The target was a bacterial serine protease: MSGLVTVIPTVRESVTAILRLHVVKPETVKKGKARPASIGAALAGSAFCVVADRYLVTAFHILNDGKPRDPKDKFYAFVVPQNGDHAFHFPVVSFPVERSDLDIAILEVGPCATAGVHIPAIPVSFDAHADGTRVGTLGFPAPEIAGINLDQQGNYRGGQFFLKSHANEGIVSAQYVIGGVQVYELNVGWHHGESGGPIVTLTDQPVAFSLMQHYRNVKSPHGVVAGPHRGCGLSMVRREITALGIPKAIGV

The starting design was a 65-residue minibinder: GKKYVVKLKEFVVVIMKKLDELVDYIEDEIEEDPSIVKIIVSNLQFDKDSGGWWVALHIYSLQEQ

The site consisted mostly of target strands. The binder's first strand paired with one of them, its F11 and V13 making backbone hydrogen bonds to target A41 and I39. Acidic residues on the binder's first helix faced target K25, K30, K33 and R35, while its fourth strand lay against the target stretch from I145 to L150.

All structures and changes in binding described here were predicted, not measured. Each variant made one replacement in the incumbent, the best design up to that point.

The I15->V variant showed unchanged predicted binding, so the starting design remained the incumbent. Both side chains, on the binder's first strand, only grazed target P36 and A37, which suggests that isoleucine's extra methyl group was doing little.

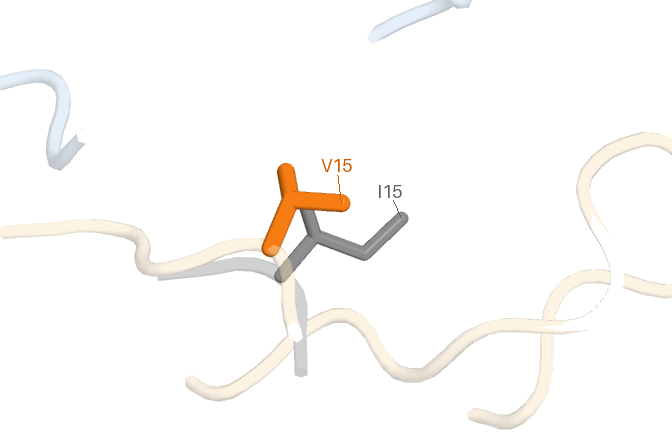
I15->V, with the old side chain in gray and the new one in orange; target residues, blue in the close-ups, are too distant to appear here. These views use one predicted model apiece and draw its polar contacts as dashes; the text follows the consensus of the predictions, so the two can differ.

Against the target, the N43->S variant was predicted to perform on par with the incumbent. This binder loop residue gave up its contact with target G147 for a hydrogen bond to target Q160, apparently an even trade, and N43 stayed.

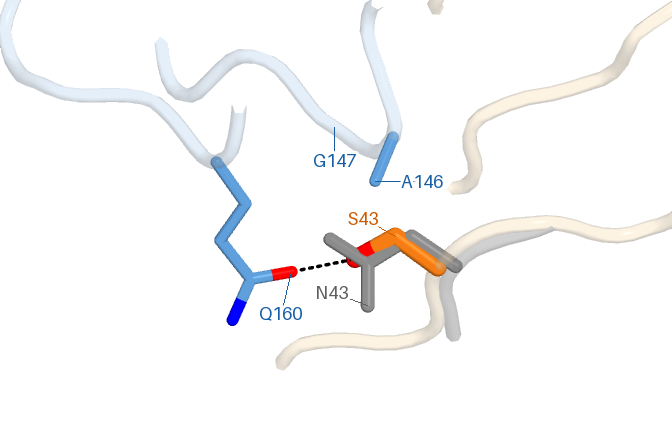
N43->S beside target A146, G147 and Q160.

The computed effect of W54->Q on binding was strongly favorable, and this variant became the incumbent. On the binder's fourth strand, tryptophan had rested against target L150. Glutamine kept that contact and added a hydrogen bond to the same residue's backbone, while binder I15 gained a backbone hydrogen bond with target A37. A slimmer side chain may have let the binder settle better along the target's strands.

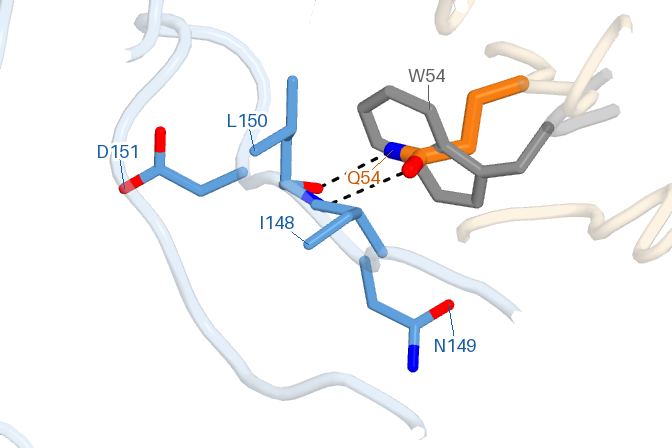
W54->Q with target I148, N149, L150 and D151.

According to the structural model, G52->R increased binding, and it was carried forward with Q54. Glycine, also on the fourth strand, had made no lasting contact, whereas arginine reached target E27 and formed a salt bridge. That charge pairing is the likely explanation, though binder D49 also gained contacts with target Q152 and R157.

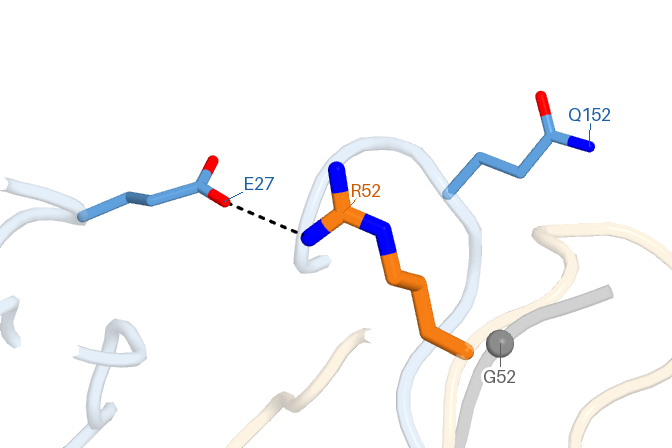
G52->R with target E27 and Q152.

The Y25->I variant showed far poorer predicted binding and was dropped. From the binder's helix, tyrosine had lain against target K25, P36 and S38 and hydrogen-bonded to S38. Isoleucine, shorter and without a hydroxyl, reached only P36. The backbone bond between binder I15 and target A37 also disappeared, so the tyrosine may have helped seat the neighboring strand.

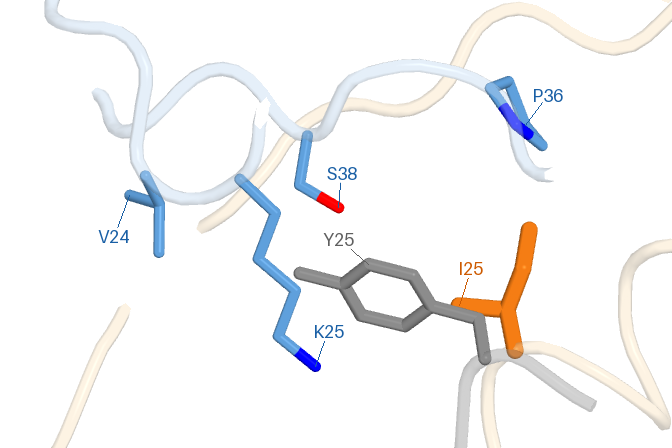
Y25->I among target V24, K25, P36 and S38.

The K17->I variant performed worse than the incumbent in the model. In a binder loop, lysine's salt bridge with target E27 gave way to a nonpolar contact with target P36, and the binder shifted. Binder V12 now paired with target A41 in place of binder F11, and binder V14 paired with target I39. This slip of the strand by one residue probably contributed to the loss, and K17 was retained.

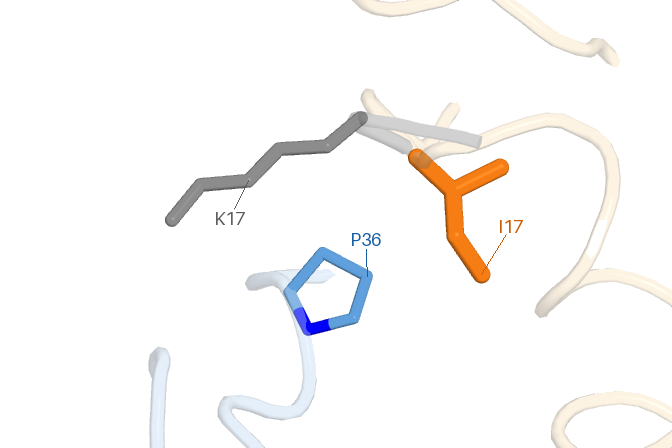
K17->I near target P36, with the old binder laid onto the new pose.

For F11->A, the predicted effect on binding was unfavorable. Alanine preserved the first strand's backbone hydrogen bond with target A41, but lost the ring's contacts with target A41 and I145 through I148. Strand pairing alone seemed unable to make up for that nonpolar surface, and F11 stayed.

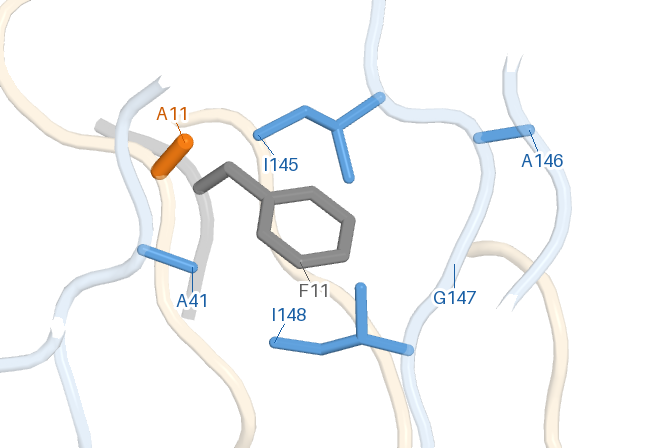
F11->A facing target A41, I145, A146, G147 and I148.

In the model, I15->Y decreased binding and was set aside. Tyrosine kept the backbone bond with target A37, added contacts with target I39 and L150, and hydrogen-bonded to the backbone of target D151. Those gains do not explain the result, although binder F11 and V12 did lose touch with target A146 and S38, respectively.

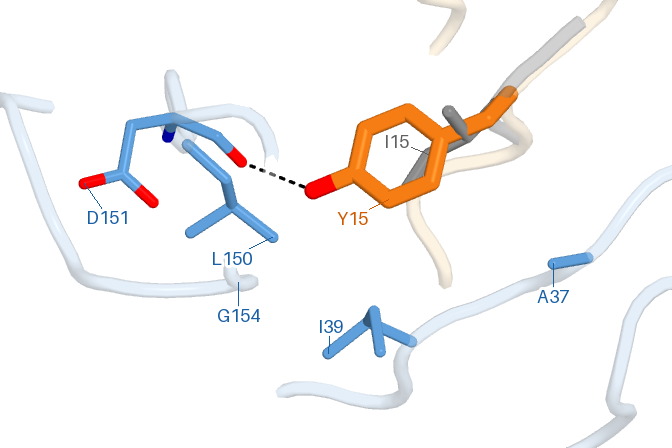
I15->Y with target A37, I39, L150, D151 and G154.

The V14->E variant showed much poorer computed binding and was discarded. Valine, on the first strand, had sat against target P36. With glutamate, the binder could not be placed reliably, so there were no new contacts to interpret. One plausible reason is the cost of putting a charge against proline's nonpolar ring.

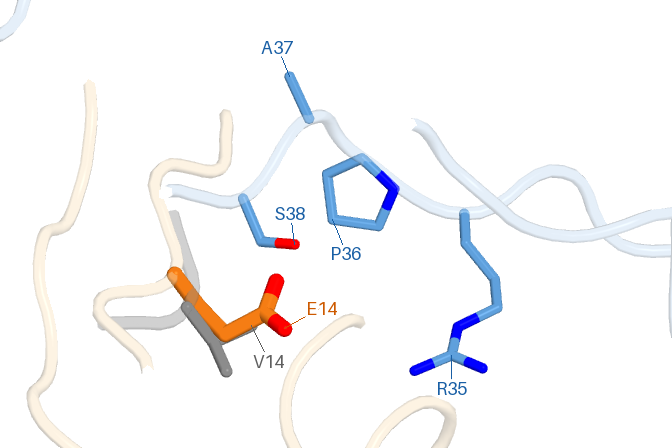
V14->E with target R35, P36, A37 and S38.

The E21->R variant was predicted to perform about as well as the incumbent, which stayed in place. This helix position touched target P36 with either side chain. Arginine brought a positive charge near target K33, and binder D28 lost its salt bridge with target K30, but the interface appeared to absorb both changes.

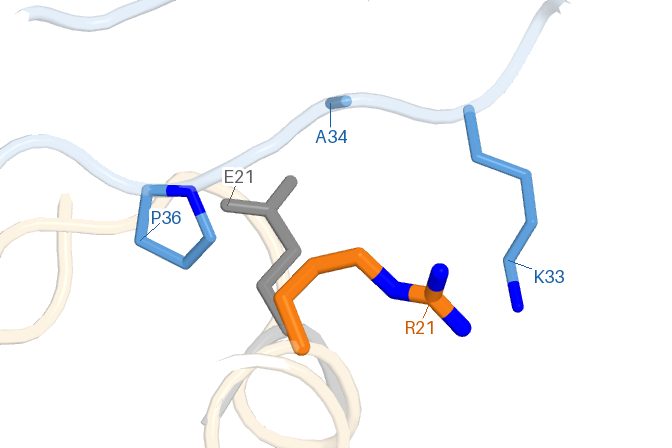
E21->R near target K33, A34 and P36.

The modelled effect of Q54->T on binding was unfavorable, so glutamine remained. Threonine lost the hydrogen bond to the backbone of target L150 and made no consistent contact in its place. Although it is polar and suits strands, it was probably too short to span the gap.

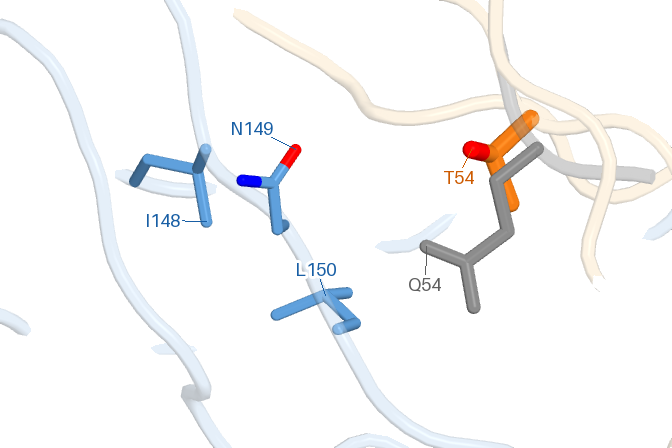
Q54->T opposite target I148, N149 and L150.

According to the model, F46->Y left binding unaffected, and it was not kept. Neither ring, on the binder's third strand, made sustained contact with the target, so the added hydroxyl presumably had nothing there to engage.

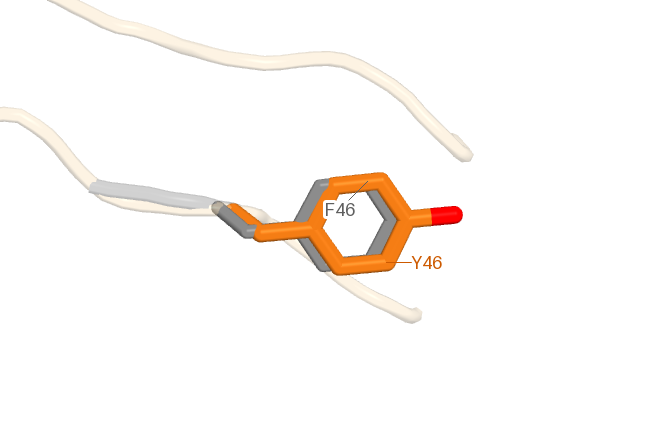
F46->Y, with no target residue near enough to be drawn.

The A56->N variant showed better predicted binding and became the incumbent, carrying R52 and Q54 with it. Alanine had made no stable contact from the fourth strand, while asparagine hydrogen-bonded to the backbone of target I148. Its amide seems to have supplied a partner for an available backbone group, much as binder Q54 did farther along the same target strand.

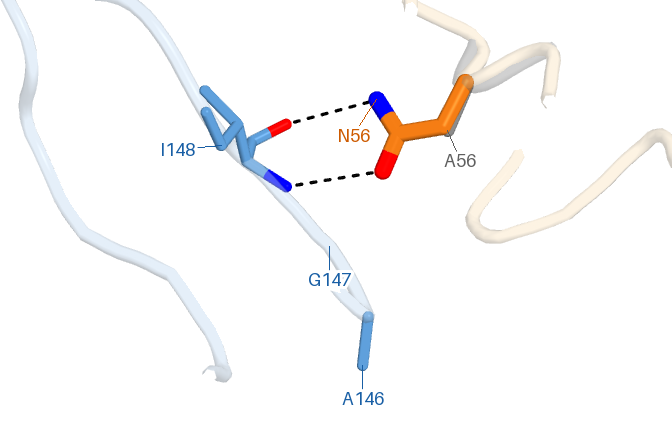
A56->N beside target A146, G147 and I148.

Against the target, the D49->E variant performed on par with the incumbent in the prediction and was not adopted. Aspartate, in a binder loop, had made a backbone hydrogen bond to target Q152, which glutamate merely brushed. That bond apparently counted for little.

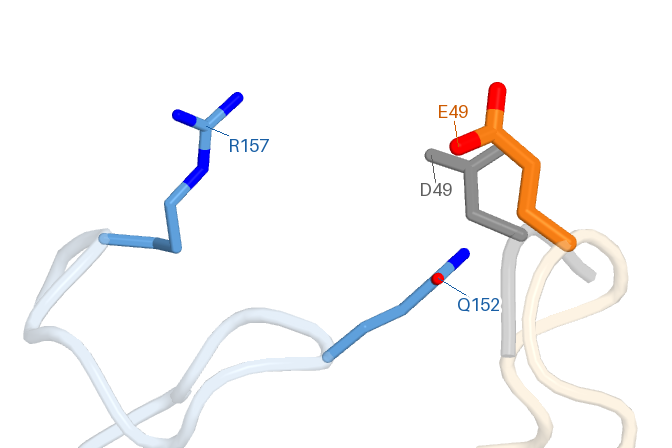
D49->E with target Q152 and R157.

The predicted effect of V14->Y on binding was strongly unfavorable, and valine stayed. Tyrosine touched target S38 as well as P36, but binder I15 lost its backbone bond with target A37, and binder M16 came away from target P36. The ring may have wedged the strands apart. Together with the glutamate result, this suggests a position suited to a small nonpolar side chain.

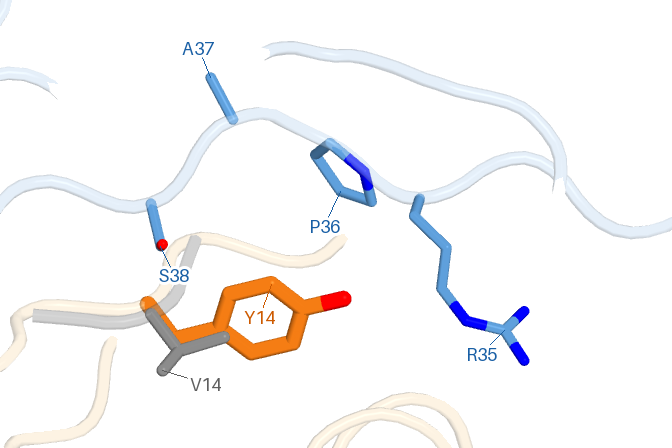
V14->Y against target R35, P36, A37 and S38.

In the structural model, Q54->F left binding about the same, and the incumbent held. Phenylalanine gave up the hydrogen bond to target L150 but lay against both L150 and D151, while binder N43 gained hydrogen bonds to target I148 and N149. Glutamine's bond was therefore replaceable, at least with binder N56 present. Size may matter most at this position, with threonine too short and tryptophan too bulky.

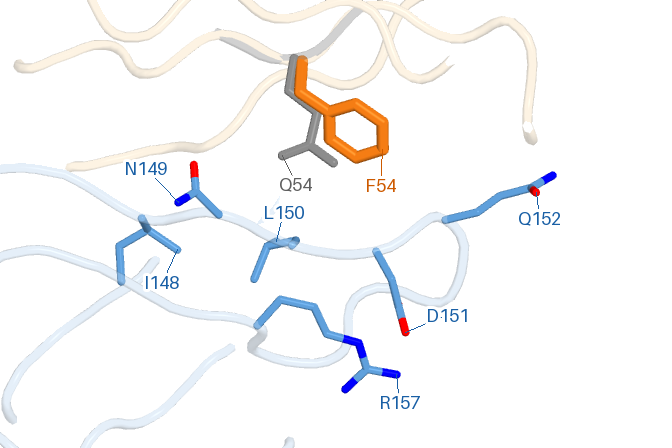
Q54->F with target I148 through Q152, and R157.

The D49->R variant showed essentially unchanged predicted binding and was not carried forward. The backbone hydrogen bond to target Q152 was lost, and arginine sat near the like charge of target R157. As with glutamate, there was no clear cost, perhaps because a loop leaves room to adjust.

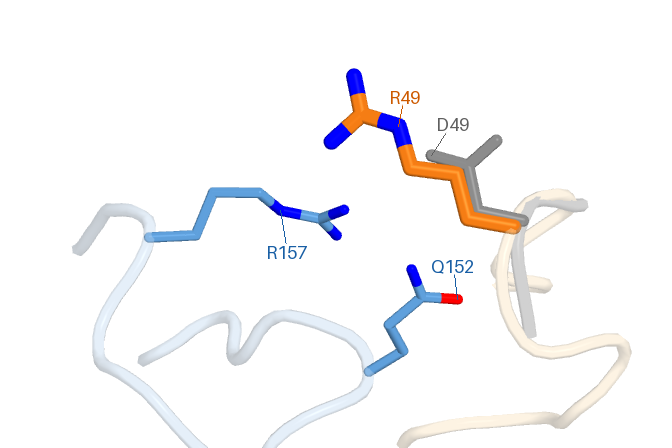
D49->R near target Q152 and R157.

The V13->F variant was predicted to perform worse than the incumbent and was rejected. Phenylalanine kept valine's backbone bond with target I39 and its contacts with target I148 and L150, and also reached target N149. However, binder Q54 lost both its hydrogen bond and its packing with target L150, suggesting that the ring crowded out a useful neighbor.

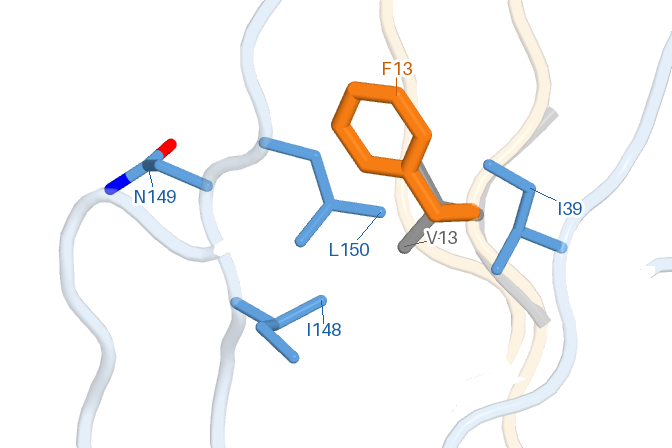
V13->F among target I39, I148, N149 and L150.

The best design overall was G52->R/W54->Q/A56->N. Its predicted binding was far better than that of the start, and its interface was modelled with confidence.

Its sequence was: GKKYVVKLKEFVVVIMKKLDELVDYIEDEIEEDPSIVKIIVSNLQFDKDSGRWQVNLHIYSLQEQ

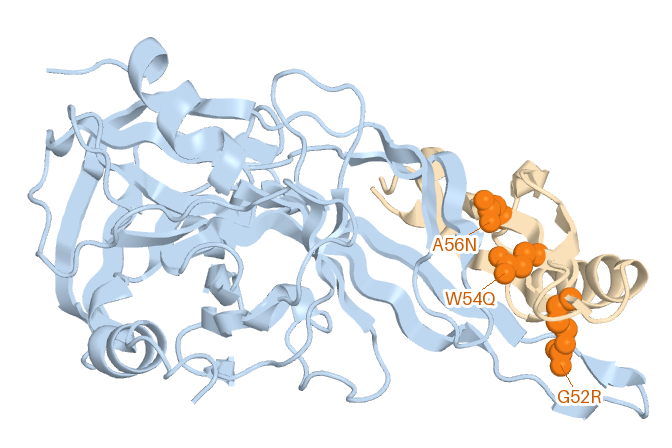
The final complex, with the target in pale blue, the binder in pale orange, and the side chains of G52->R/W54->Q/A56->N as orange spheres.

Against this target, the predictions favor a binder strand held in register, with positions 11, 13 and 15 pairing with the backbone of target A41, I39 and A37. On that strand they favor a large nonpolar side chain such as phenylalanine at 11, compact valines at 13 and 14, and isoleucine or valine at 15. Beside it, binder Y25 supplies a ring and a hydroxyl for target P36 and S38, and the positive charges of binder K17 and R52 meet target E27. The helix's salt bridges from D24, D28, E29 and E32 were also part of the modelled interface, but those positions were never varied.

On the binder's fourth strand, the predictions favor side chains just long enough to reach the target stretch from I148 to L150: asparagine at 56 and glutamine at 54, where phenylalanine did about as well. Binder positions 21, 43, 46 and 49 tolerated the replacements tried. The predictions argue against aromatic bulk at binder positions 13 to 15, a negative charge at 14, tryptophan or threonine at 54, and giving up F11, K17 or Y25. Several of the bulkier replacements gained contacts of their own while their neighbors lost some, so each is best judged across the whole interface.